# Substitutions in a nanobody against a SiaC family protein

The target is a SiaC family regulatory phosphoprotein domain-containing protein from Bacteroidota.

Target sequence: MEDLFVQGTDSLPNISFRISGELKITGRALPEDANAFFRPLLDWLRDFSADEINIEFNLDYFNTSVSKQLLDMFKIIEGNPANKVINIKWMYEDGDDEMLESGEIYSEMLKRFHFTFHKYAEIIE

Starting nanobody, numbered sequentially along the chain: QVQLQESGGGLVQAGGSLRLSCAASGRNSSIDAMGWFRQAPGKEREFVTAIIWDGGITNYADSVKGRFTISRDNAKNTAYLQMNSLKPEDTAVYYCAGVQVSEGGRGLLTKYWGQGTQVTVSS

Computed backbone of the complex, before any changes:
């Protein structure tokens, strides 16, 4: 299997899923058809495993249909016993308390994930 | 929109057992996870246990491991908390929490609270 890359747009996230276990989803996720957008990502994750997985989660906006896909994505990763250590960097913009709180809810539900929460300022540089 | 109702609280002797129930109802009452928190007088609300609805994945606070068991009934949209070997320090108001993806918003997770049920463990 190969690394999976999807170049994002103003409304679609950047995806960098490496067979090494370095997984990134960044940007904004508002696809017209969330199921169609996420299907190849979920299929890749079903075939994938790594001793250590490091996830960078950095979405500043996504809708309800994407949220359902993200939960499925996390369940696929957590449900695979070949994935030994699962770390996730949950990034949120300063002042975005709802994003932080949502990440904390995920951390309560996803027993095998080791969450760290990383606040960032609005980009000026 | 989703409404959570706890039941099963009461007074029990140390070493006894209780079973709490939390039923989810109302429009759009599908639940992605359910759990229990508790709050003793003068203390902050603390996590007790949770179950992810699909797959039955559970997590427990260390203080209750081996004594408390969470389970679910998919057909009734209900979670149960079996509390065994109760101790006076388990005395608290027990709150059910349900987790859904927020409708009509940013797609973030939202946690809903029940009104709570009192559990009192006498020594």

All structures and outcomes here are computed rather than measured, and real binding may differ.

## Step 1: R106N and G107P

In the nanobody's CDR3, R106 forms salt bridges with target D96 and E98, rests against Y61 and hydrogen-bonds to the D60 backbone. The G107 backbone bonds to target S67.

With R106N and G107P, predicted affinity decreases sharply, so the starting design remains the incumbent, the best so far. The model finds no reliable pose. Losing the charge or stiffening the loop could each be responsible.

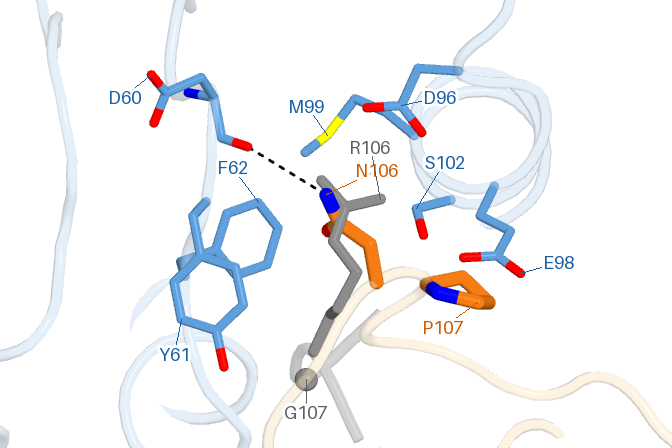
R106N and G107P near target D60, Y61, D96 and E98, with old side chains gray, new ones orange and target residues blue. Throughout, dashed lines are the polar contacts of just the one model drawn; the description keeps to bonds found in a majority of the models.

## Step 2: I52V and I57L

Both substitutions lie in CDR2, where I52 grazes target K75 and I57 makes no lasting contact.

The variant scores above the incumbent and replaces it. V52 packs against target L71 and K75, L57 brushes K75, and framework F37 gains contact with target E108. The reshaped hydrophobic side chains may seat the nanobody more closely against the helices.

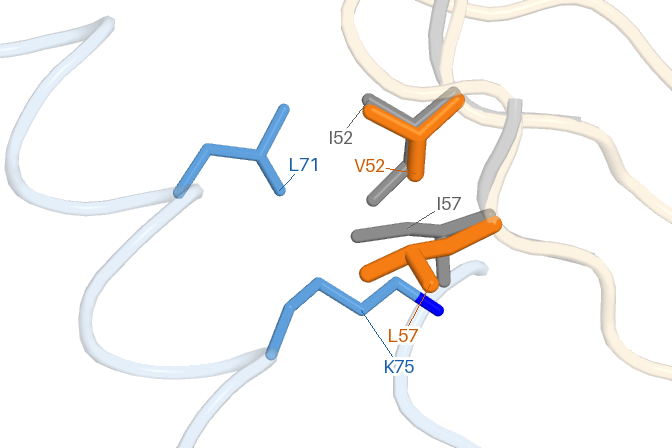
I52V and I57L near target L71 and K75, with the old binder superimposed on the new pose.

## Step 3: G55S and K111M

G55 in CDR2 has no stable partner. K111 in CDR3 lies against target I105 and pairs with E108.

Predicted affinity increases, and both substitutions are kept. S55 hydrogen-bonds to target D72, while M111 packs against target I105, E108 and M109. Framework R45 takes over the salt bridge to E108, and nanobody N59 bonds to target K75. Methionine plausibly suits this largely nonpolar patch, though serine may share the credit.

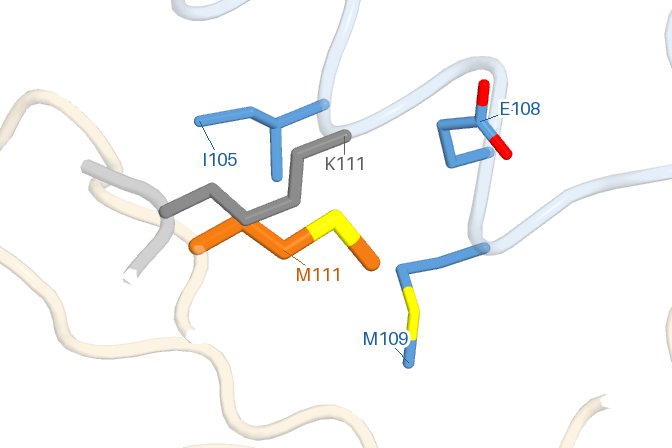
K111M beside target I105, E108 and M109.

## Step 4: G107S and L109W

The G107 backbone now bonds to target S67 and the F62 backbone. Nearby in CDR3, L109 packs against target I105 and Y106, and its backbone bonds to target S102.

This pair scores far below the incumbent. S107 adds hydrogen bonds along the target's F62–T64 backbone, and W109 reaches target S67 and bonds to Y106. However, the bond to target S102 disappears, as does the R45 salt bridge. The larger side chains may gain local contacts by displacing the rest of the interface.

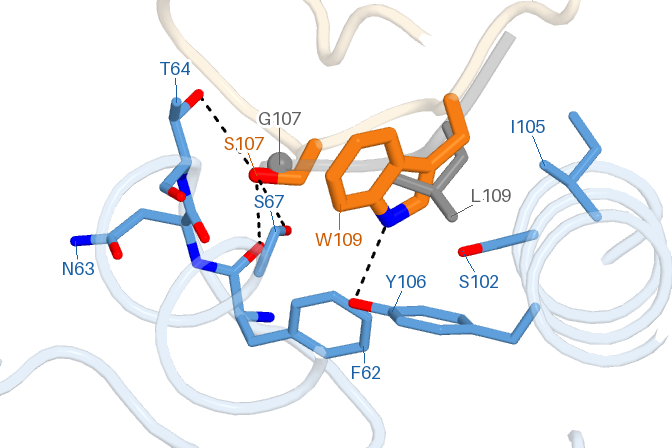
L109W and G107S among target F62, N63, T64, S67, I105 and Y106.

## Step 5: G105P and G107D

These CDR3 glycines bond through their backbones, G105 to target Y61 and G107 to F62 and S67.

By the model, the variant is much less likely to bind. P105 keeps its bond, but D107 turns to target N63 and T64, and nanobody L108 loses target M99 and S102. The loop may need glycine's flexibility to lie properly.

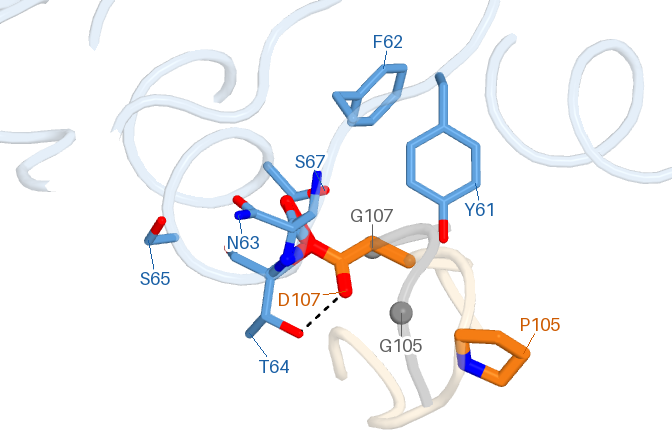
G107D and G105P near target Y61, F62, N63, T64 and S67.

## Step 6: V101F and M111L

In CDR3, V101 sits against target T64 and S67, while M111 spans I105, E108 and M109.

Predicted affinity decreases steeply. F101 extends to target K68 and L71, but L111 retains only I105. The R45 salt bridge and the bond from G107 to target F62 are lost. The ring may be too bulky, or leucine may lack methionine's reach.

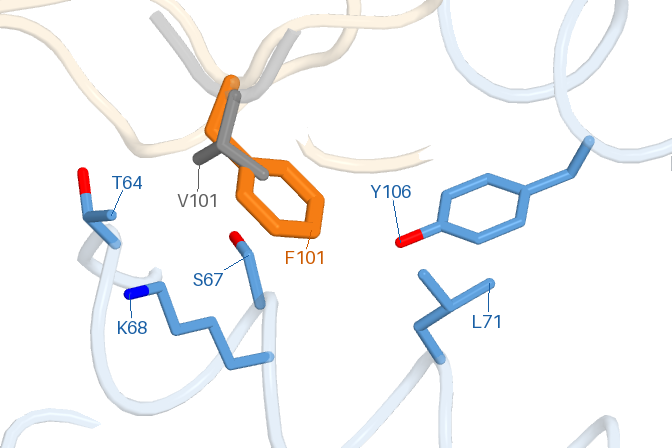
V101F beside target T64, S67, K68 and L71.

## Step 7: S55Y and L108S

S55 bonds to target D72, and L108 in CDR3 nestles among target F62, E98, M99 and S102.

The result scores below the incumbent. Y55 touches D72 without a hydrogen bond, S108 contacts and bonds to E98 alone, and the R45 salt bridge goes. Serine probably covers the hydrophobic F62 and M99 poorly, although tyrosine may also carry a cost.

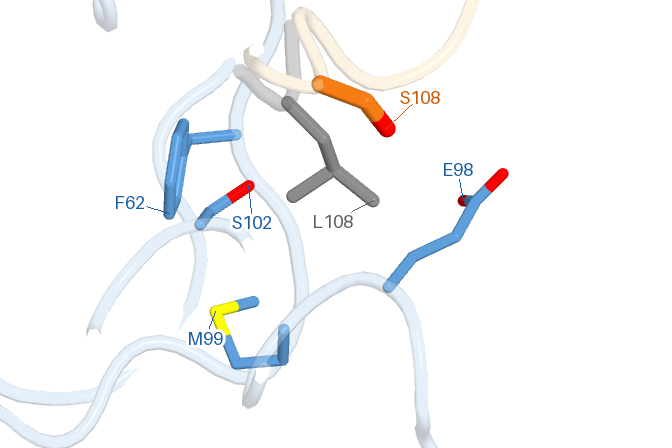
L108S near target F62, E98, M99 and S102.

## Step 8: D32P and G107V

D32 in CDR1 forms a salt bridge with target K68, while G107 bonds to target F62 and S67.

The model rates binding as far less likely and cannot place the nanobody with confidence. Proline removes the charge, and branched valine may not fit where glycine lies.

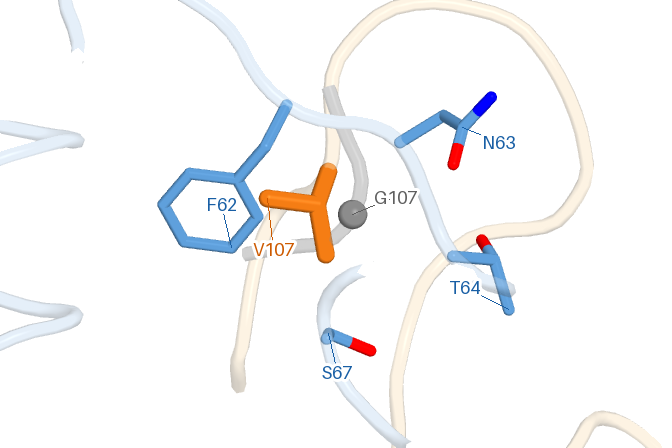
G107V near target F62, N63, T64 and S67.

## Step 9: G105D and G107Q

These substitutions replace the glycines that bond to target Y61, F62 and S67.

Predicted affinity decreases greatly. D105 preserves the Y61 bond, whereas Q107 packs against target F62 and N63 without glycine's hydrogen bonds. Nanobody L108 loses target M99 and S102, and L109 loses its backbone bond, suggesting that the added side chain dislodges the loop.

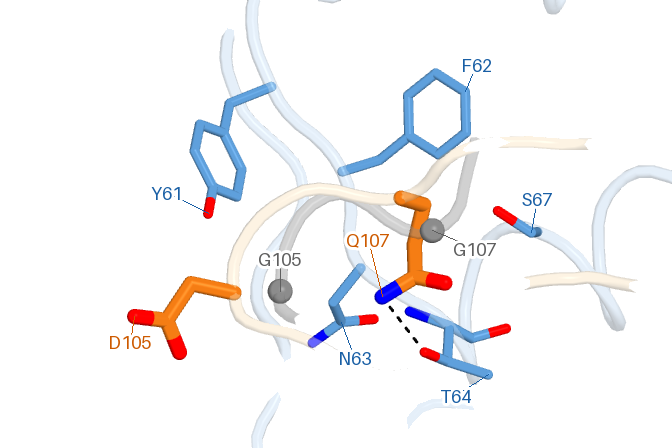
G107Q and G105D beside target Y61, F62, N63 and S67.

## Step 10: G35A and S55Y

G35 in CDR1 just reaches target M109, and S55 bonds to target D72.

The variant scores well below the incumbent, by a large margin. A35 packs against M109, and Y55 both touches and bonds to D72, but the R45 salt bridge is lost. Both S55Y variants fare worse, which casts suspicion on tyrosine, though the contacts hardly explain a drop this large.

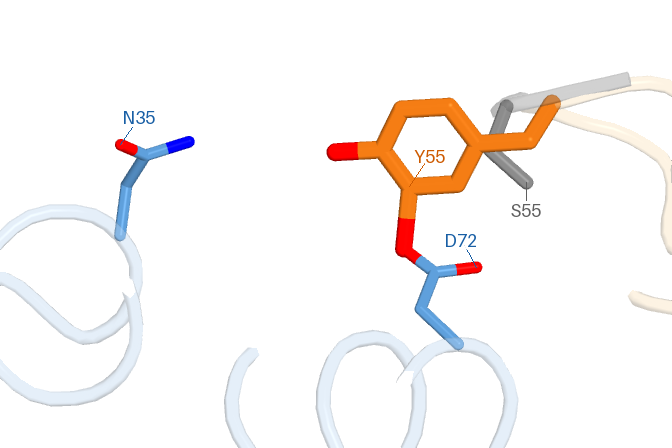
S55Y near target N35 and D72.

## Step 11: S55P and N59Q

In CDR2, S55 hydrogen-bonds to target D72, and N59 to target K75 and E78.

By the model, binding becomes much less likely. P55 only skims D72, Q59 touches E78 without bonding, and G107 loses its bond to target F62. This charged target surface appears to favor short polar partners.

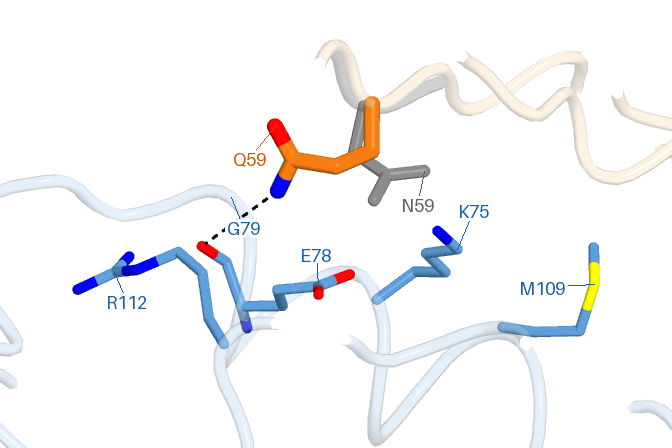
N59Q near target K75 and E78.

## Step 12: D54F and G105D

D54 in CDR2 lightly touches target K68, and the G105 backbone bonds to target Y61.

Predicted affinity is essentially unchanged, and the incumbent stays. F54 grazes target D72, while D105 keeps the Y61 bond and adds packing. Unless the effects cancel, both positions are tolerant, which points to G107Q as the main cost in step 9.

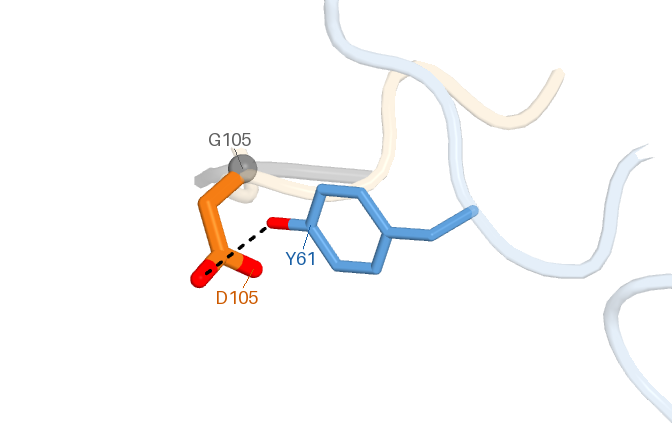
G105D beside target Y61.

## Step 13: N59L and E103L

N59 bonds to target K75 and E78, whereas E103 in CDR3 makes slight contact with target T64.

This design scores far below the incumbent. L59 touches only E78, and L103 stays marginal. Leucine cannot replace asparagine's hydrogen bonds, a loss shared with N59Q that may explain the decline.

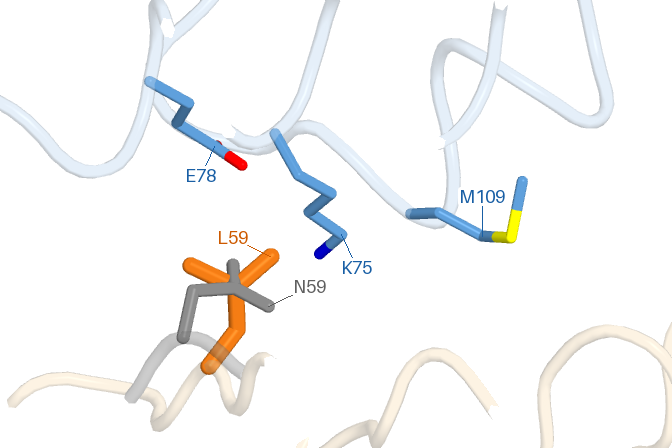
N59L near target K75, E78 and M109.

## Step 14: L57Y and G107W

L57 now rests on target D72 and K75, and G107 bonds to target F62 and S67.

Predicted affinity decreases drastically, and no dependable pose emerges. Tyrosine's share is unknown, but tryptophan probably finds no room at a position where much smaller replacements also accompany large losses.

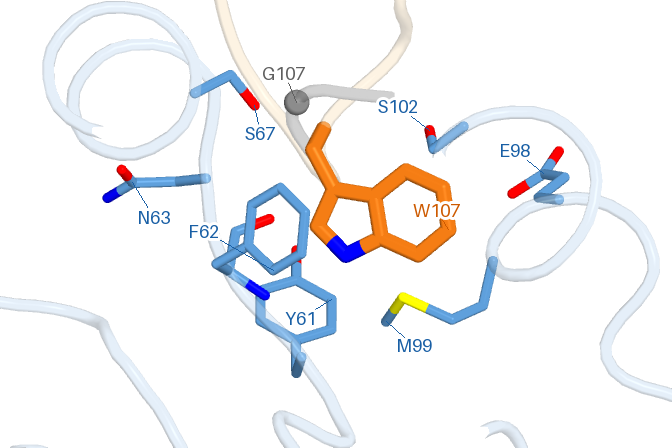
G107W among target Y61, F62, N63 and S67.

## Step 15: A33L and D54S

A33 in CDR1 only brushes target M109, and D54 does the same with target K68.

The variant scores far above the incumbent and takes its place. L33 packs against M109, while S54 has no consistent contact. Nanobody V101 gains target K68 and L109 gains target S102, although the bonds from G105 to target Y61 and G107 to F62 disappear. Leucine plausibly fills a hydrophobic gap, and removing aspartate may ease repulsion near target D72. The pair does not separate these effects.

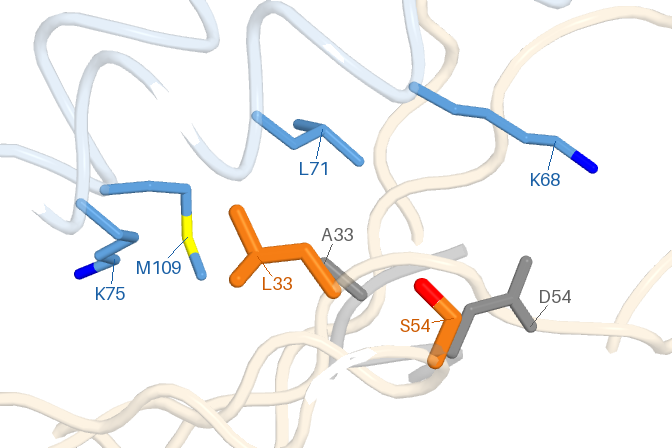
A33L and D54S near target K68, L71, K75 and M109.

## The resulting design

The best design overall carries A33L, I52V, D54S, G55S, I57L and K111M. Its modelled interface is confident, and its predicted affinity is far above that of the start.

Final sequence: QVQLQESGGGLVQAGGSLRLSCAASGRNSSIDLMGWFRQAPGKEREFVTAIVWSSGLTNYADSVKGRFTISRDNAKNTAYLQMNSLKPEDTAVYYCAGVQVSEGGRGLLTMYWGQGTQVTVSS

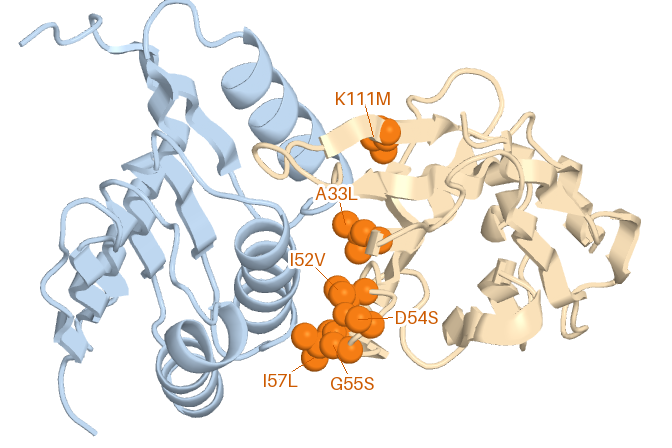
The final complex, with the target pale blue, the nanobody pale orange and side chains that differ from the start as orange spheres.

## What the target wants from a binder

The predictions favor hydrophobic cover over target I105, Y106 and M109, supplied by nanobody L33, F37, V99, L109 and M111. Along the target helix bearing K68, D72 and K75, they favor modest aliphatic side chains at nanobody positions 52, 57 and 101, a small hydrogen-bonding residue at 55, and acidic D32 and E103 opposite K68.

In CDR3, they favor keeping R106 against target D96 and Y61, leucine at 108, and above all G107, whose backbone bonds to target S67. Every variant replacing G107 scores far lower, though each carries a second substitution.

Other changes to avoid, on similarly paired evidence, are replacing nanobody N59, putting proline or tyrosine at 55, and placing large rings at 101 or 109. Added contacts appear to help only when the rest of the interface stays well seated.